The binder covered a long stretch of the Staphylococcus aureus UPF0291 protein SAS2460, running from a polar patch near the N-terminus, along a hydrophobic helical face, to a proline-containing loop and the helix beyond it. Every structure and outcome here was predicted, and none was measured.

Target: MKILDRINELANKEKVQPLTVAEKQEQHALRQDYLSMIRGQVLTTFSTIKVVDPIGQDVTPDKVYDLRQQYGYIQN

Starting binder: SLLEKKERDLNIFEEFISDPEAKKEPIKIKKKFNQVYEIKKKVQEEEKISGPSERSFELTKRINELIIEFIDFLQ

Predicted complex (target, then binder):
Amino acid sequence: MKILDRINELANKEKVQPLTVAEKQEQHALRQDYLSMIRGQVLTTFSTIKVVDPIGQDVTPDKVYDLRQQYGYIQN
Amino acid sequence: SLLEKKERDLNIFEEFISDPEAKKEPIKIKKKFNQVYEIKKKVQEEEKISGPSERSFELTKRINELIIEFIDFLQ
């Protein structure tokens, strides 16, 4: 994963010498991109789940169905 | 289960993150997955012992509350 490799490279460099202004800006941008990617992956996962109560009824929260429309897991 | 697979994927990312700041969010996400998993485990145990019960319905409702909170946290 290239984004994580670069994040780690900058973090490891920072341990032994200060980053330049450009490198700090890159680090900040990469951190935000990584965070957005992780949140999106988790939200995509939640869009696919189904919650069933003890007697077999679908009780999946409306928020999950809303996510299905947003993340492309729409069931007709 | 699908939740267990996605938790494992996030756990792998946490293990490979050297940047302490970038690590904070994956750790919080893992803790929230553990909360949901623990209650799911209790539902399974309750249903094995006594089948559907008032407690198993209450625990299922708790799972839904945590899922809603988790989605809100991520958005």

The binder was a three-helix miniprotein of 75 residues. Its first loop sat by target Asn8 and Arg31, its helices gathered around target Val42 and Phe46, and helix 3 also lay along the target loop containing Pro54 and Pro61. Each mutant was made from the best design so far, called the baseline.

## Mutant 1: K5E+K6I+F57Q

Relative to the starting baseline, K5E+K6I+F57Q was predicted to bind about the same. In helix 1, Glu5 only grazed target Thr45, while Ile6 kept Thr45 and added Phe46. In helix 3, Gln57 held target Pro54 but lost Asp53 and Ile55. A gain and a loss may have cancelled, and nothing was carried forward.

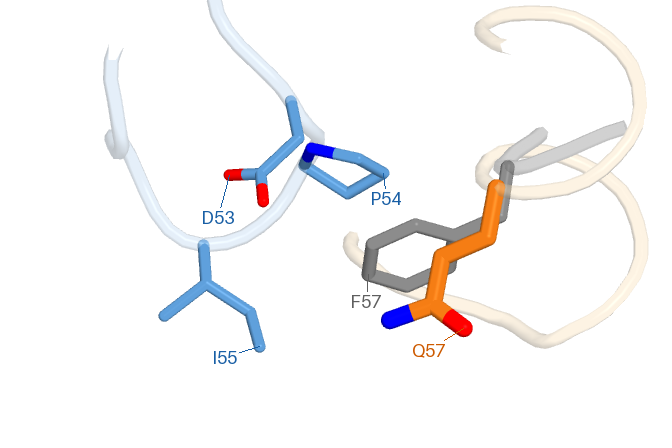
F57Q beside target Asp53, Pro54 and Ile55, with the old side chain gray, the new one orange and target residues blue. Throughout, dashed lines are the polar contacts of just the one model drawn; the description keeps to bonds found in a majority of the models.

## Mutant 2: K6I+D19S+E25D

With K6I+D19S+E25D, predicted binding ranked far below the baseline. Binder Asp19 in the first loop and Glu25 in helix 2 had formed salt bridges with target Arg31 and Arg39. Removing one acid and shortening the other may have disrupted both, but the mutant could not be placed reliably, so its contacts offered no check.

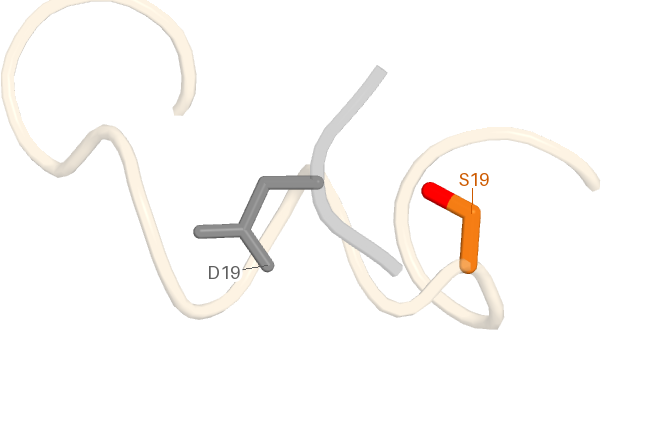
D19S, with the old binder laid onto the new pose.

## Mutant 3: L2K+K6V+S18D

The modeled complex suggested that L2K+K6V+S18D tightened binding. Where Leu2 had simply rested against target Thr48, Lys2 hydrogen-bonded to it and reached Ile49. Val6 kept target Thr45 and added Val42 and Phe46, natural partners for a small hydrophobe. Asp18 retained the loop's backbone hydrogen bond to target Asn8 and gained a bond to Asn12. All three entered the baseline, with the credit shared.

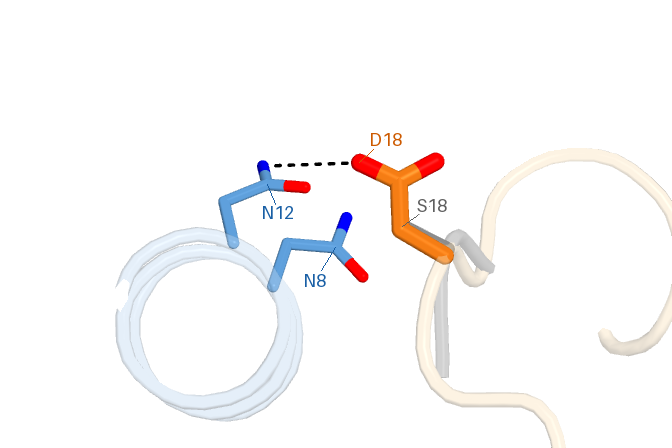
S18D beside target Asn8 and Asn12.

## Mutant 4: F70L

F70L was expected to bind much like the baseline and was not kept. In helix 3, Phe70 had covered target Val42 and Phe46, whereas leucine reached only Phe46. A smaller hydrophobe apparently sufficed here.

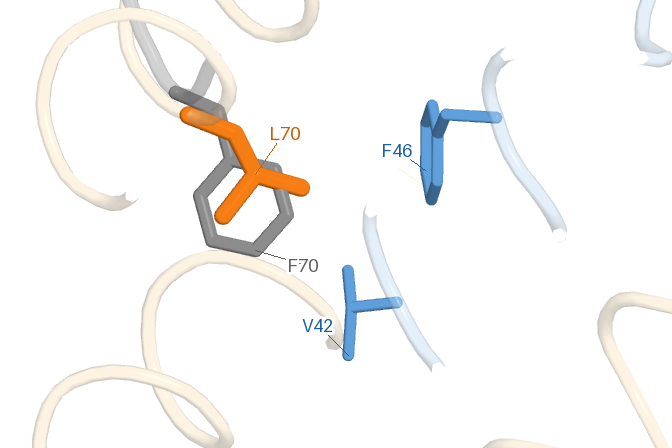
F70L beside target Val42 and Phe46.

## Mutant 5: D19S+F57M+I68V

With D19S+F57M+I68V, the prediction ranked alongside the baseline, which stayed in place. Ser19 replaced the salt bridge to target Arg31 with a hydrogen bond, Met57 lost target Ile55, and Val68 lost target Lys63. Since D19S and K6I had now each been tolerated in other company, suspicion for mutant 2 fell on E25D or the combination.

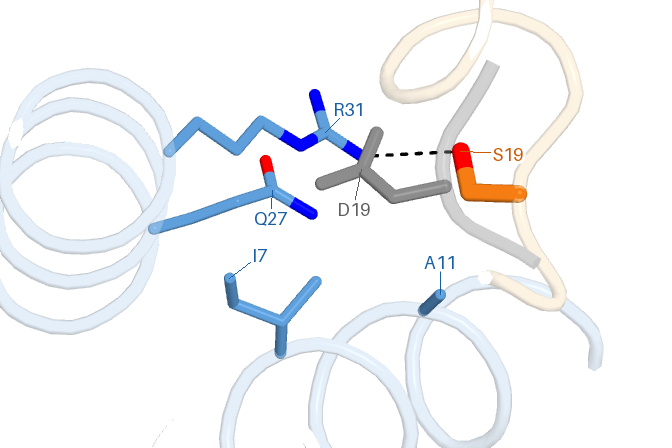
D19S with target Ile7, Ala11, Gln27 and Arg31.

## Mutant 6: F16Q+E47L+I63F

Modeling suggested that F16Q+E47L+I63F strengthened binding. Gln16, ending helix 1, kept the backbone bond to target Asn8 and added contact with Leu4. Leu47 in helix 2 and Phe63 in helix 3 settled against target Pro54 and Val51, respectively, which their predecessors had only brushed. Fuller nonpolar coverage of that loop plausibly helped, though no substitution was tested alone. All three were carried forward.

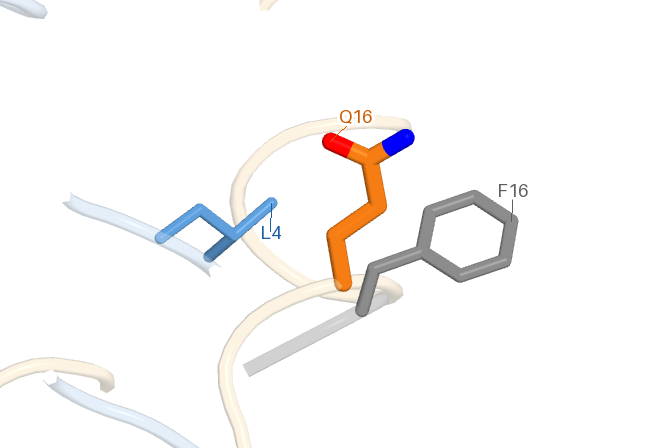
F16Q beside target Leu4.

## Mutant 7: P26I

Relative to the baseline, P26I was predicted to bind better. Both residues lay against target Ile38, so the direct contact explained little. Proline lacks a backbone amide hydrogen, and replacing it may have regularized helix 2, where Val36 now reached target Phe46. Ile26 joined the baseline.

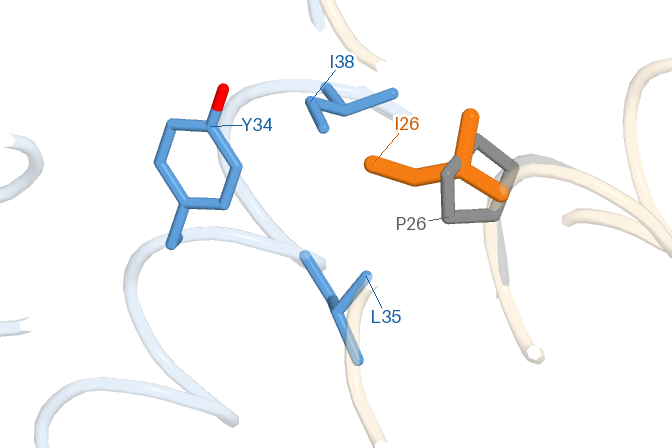
P26I with target Tyr34, Leu35 and Ile38.

## Mutant 8: K2Y+D9Y+I29F

With K2Y+D9Y+I29F, computed binding ranked slightly below the baseline. Tyr2 kept target Ile49 but lost Thr45 and Thr48, and Tyr9 traded a hydrogen bond to target Gln41 for simple packing. Phe29 in helix 2 made fuller contact with target Leu35, Ile38 and Arg39, perhaps too little to offset a poorer fit along helix 1.

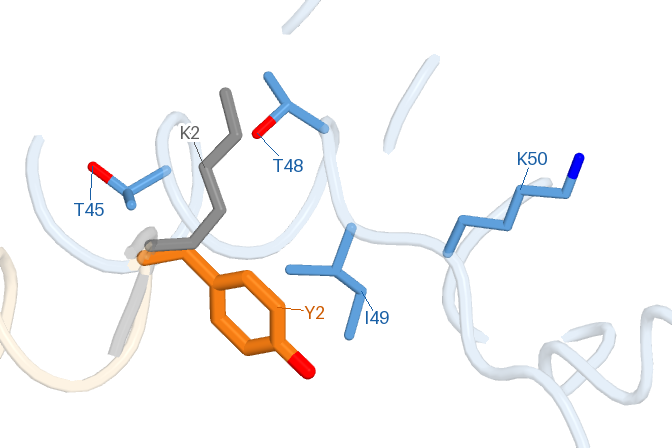
K2Y with target Thr45, Thr48, Ile49 and Lys50.

## Mutant 9: N64P+I68T+F70L

The model suggested that N64P+I68T+F70L left binding essentially unchanged. Pro64 lost the hydrogen bond to the backbone of target Val59, Thr68 only skimmed target Pro61, and Leu70 again lost target Val42. The contacts did not explain why helix 3 tolerated all this, proline included. The baseline stood.

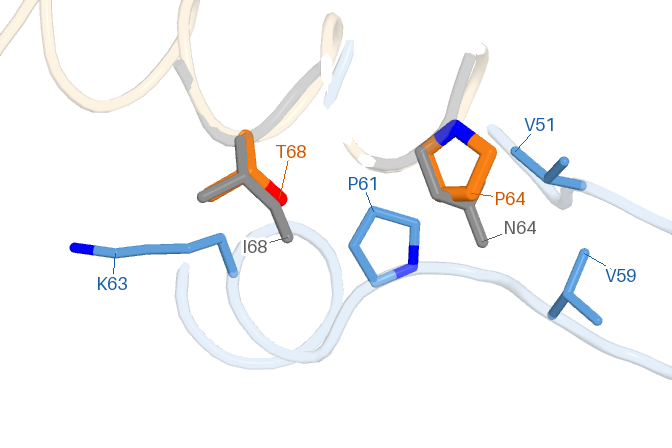
N64P and I68T with target Val51, Val59, Pro61 and Lys63.

## Mutant 10: L3I+V6I+F57Q

L3I+V6I+F57Q was predicted to bind worse than the baseline. Ile3 largely withdrew from target Phe46, Ile6 kept valine's partners, and Gln57 again lost target Asp53 and Ile55. Binder Lys2 also lost packing, and Asp9 its bond to target Gln41. A shift in helix 1 was a plausible cause, though Gln57 may have contributed.

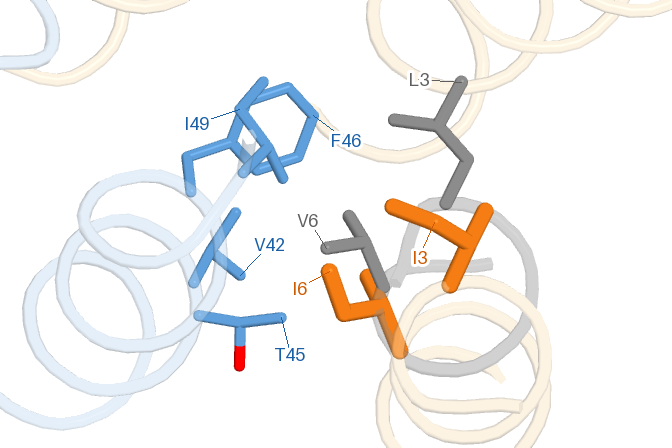
V6I and L3I with target Val42, Thr45, Phe46 and Ile49.

## Mutant 11: V6Y+V36W+N64Y

With V6Y+V36W+N64Y, expected binding fell below the baseline. Tyr6 hydrogen-bonded to target Thr45 but gave up Val42 and Phe46, and nearby binder Lys2 lost its contacts. Trp36 added target Ile49, while Tyr64 lost the bond to target Val59. Two bulky rings at positions 6 and 36 may have crowded helix 1 away from the target.

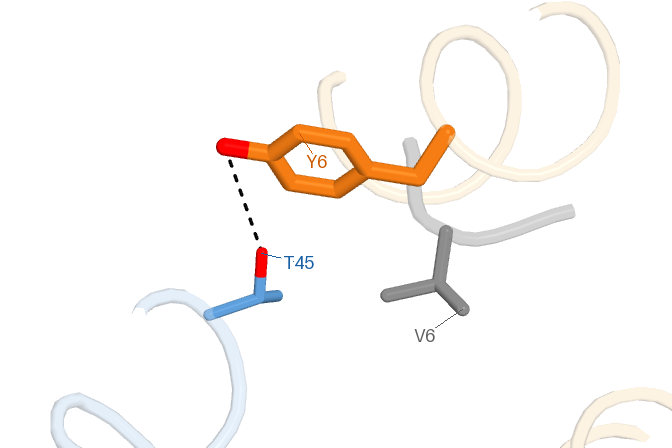
V6Y beside target Thr45, with the old binder laid onto the new pose.

## Mutant 12: F57I

The modeled complex indicated no real change in binding for F57I, and Phe57 stayed. Isoleucine lost target Asp53 but still covered Pro54 and Ile55, suggesting that this nonpolar part of the loop did not require an aromatic partner.

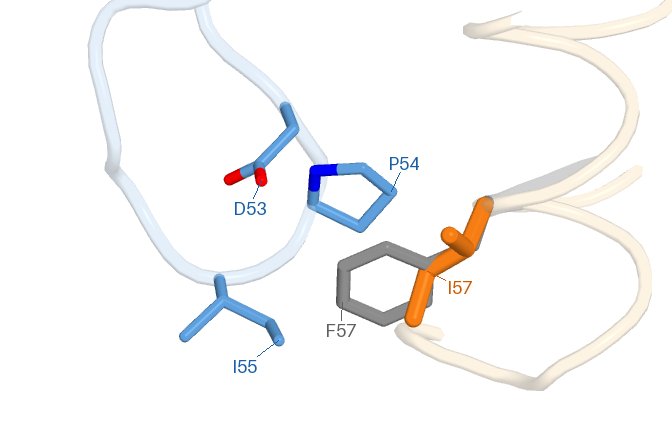
F57I with target Asp53, Pro54 and Ile55.

## Mutant 13: E21Y+F33L+N64Y

Against the baseline, E21Y+F33L+N64Y was predicted to bind slightly worse. In helix 2, Tyr21 kept target Arg31 and added Leu35. Leu33 still touched target Phe46, but binder Val36 no longer did, and Tyr64 met target Val59 without a hydrogen bond. Thinner packing around Phe46, or one less acid near Arg31, could account for the small cost.

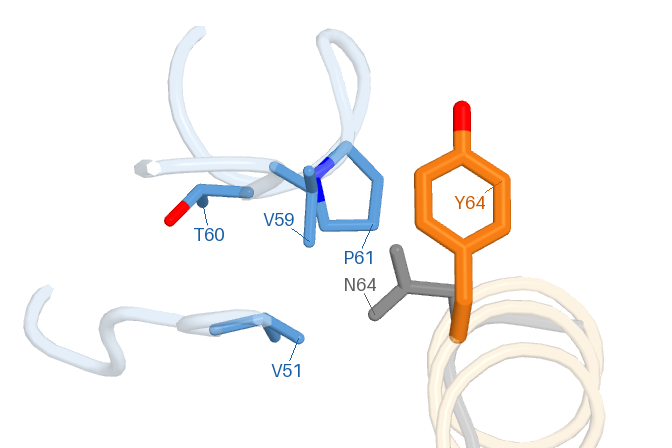
N64Y with target Val51, Val59, Thr60 and Pro61.

## Mutant 14: A22E+F57M+N64K

With A22E+F57M+N64K, the binder ranked level with the baseline in predicted binding and was not adopted. Glu22 leaned on target Arg31, which alanine had scarcely reached, and Met57 again lost target Ile55. Lys64, a hydrogen-bond donor like asparagine, preserved the bond to the backbone of target Val59.

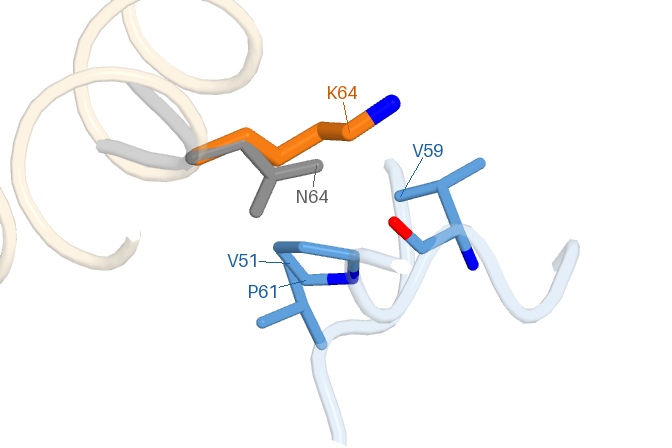
N64K with target Val51, Val59 and Pro61.

## Mutant 15: S56I

Modeling suggested that S56I neither tightened nor loosened binding, so Ser56 stayed. Either residue, early in helix 3, touched target Pro54. Binder Leu47 lost its own contact with that proline, so the larger side chain may merely have displaced a neighbor.

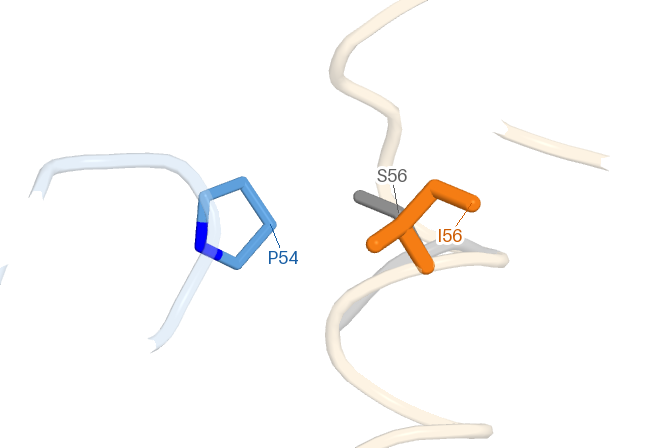
S56I beside target Pro54.

## Mutant 16: D18S+D19A+A22K

Relative to the baseline, D18S+D19A+A22K was predicted to bind far worse. Ser18 still bonded to target Asn8 but lost Asn12. Ala19 lost target Ile7 and the Arg31 salt bridge and, unlike serine, had no hydroxyl to offer instead. Lys22 put a positive charge against that same arginine. Binder Glu21 picked up a salt bridge to it, apparently too little to rescue the polar patch.

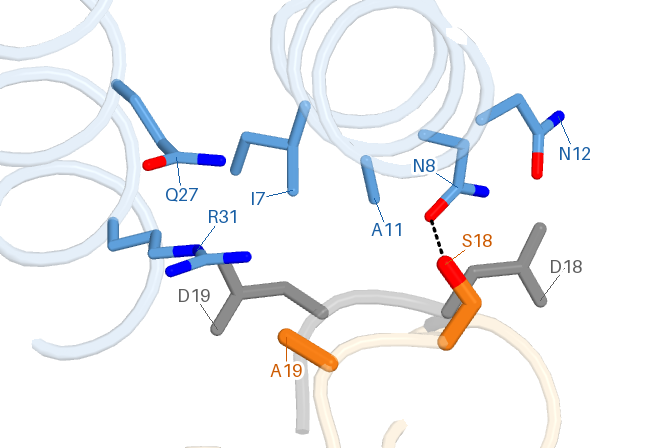
D18S and D19A with target Ile7, Asn8, Ala11, Asn12, Gln27 and Arg31.

## Mutant 17: V36M

With V36M, computed binding ranked alongside the baseline, and Val36 was retained. Both side chains reached from helix 2 to target Phe46, and methionine's extra length found no additional partner.

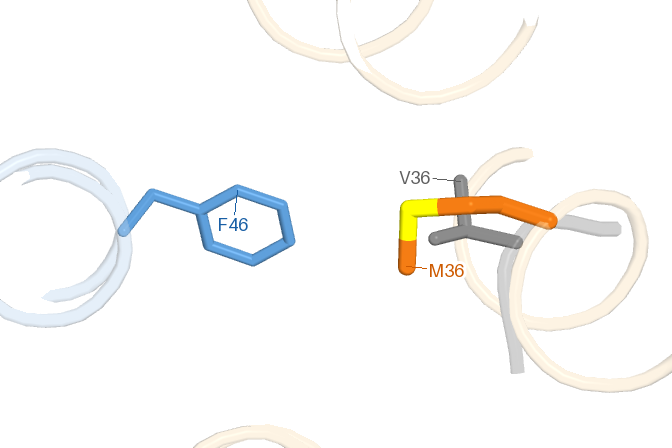
V36M beside target Phe46.

## Mutant 18: K2L

The model suggested that K2L, a return to the starting residue, made no appreciable difference to binding. Leucine covered target Thr45, Thr48 and Ile49 as lysine had, without the Thr48 hydrogen bond. That bond therefore seemed dispensable, hinting that mutant 3 owed more to K6V, S18D or both. Lys2 stayed.

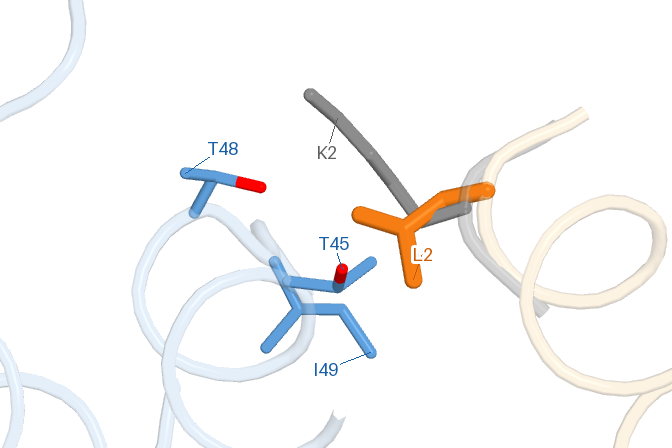
K2L with target Thr45, Thr48 and Ile49.

## What the predictions favored

The best design was mutant 7, which carried L2K+K6V+F16Q+S18D+P26I+E47L+I63F and ranked far above the start in predicted binding, with a confidently modeled interface.

Final binder: SKLEKVERDLNIFEEQIDDPEAKKEIIKIKKKFNQVYEIKKKVQEELKISGPSERSFELTKRFNELIIEFIDFLQ

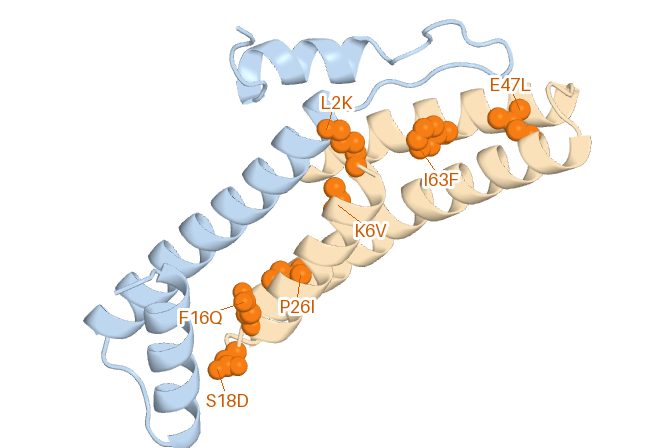
The final complex, with the target pale blue, the binder pale orange and side chains that differ from the start as orange spheres.

At the center, the predictions favored surrounding target Val42 and Phe46 with hydrophobic residues at binder positions 3, 6, 10, 33, 36, 67, 70 and 74, including a compact valine at 6. Isoleucine over proline at 26, facing target Ile38, was the only gain traced to a single substitution.

At the polar end, they favored Asp18 facing target Asn8 and Asn12, an acid or hydrogen-bonding residue at 19 for target Arg31 and, less certainly, glutamate at 25. Along the target's Val51 to Ile55 stretch, they favored nonpolar side chains at binder positions 47, 57 and 63. Positions 2, 36, 56, 57 and 70 each accepted an aliphatic replacement without evident gain or cost.

The changes to avoid, all inferred from combined substitutions, were stripping several acids from the first loop and the start of helix 2, placing lysine beside target Arg31, and crowding the binding face of helix 1 with tyrosines.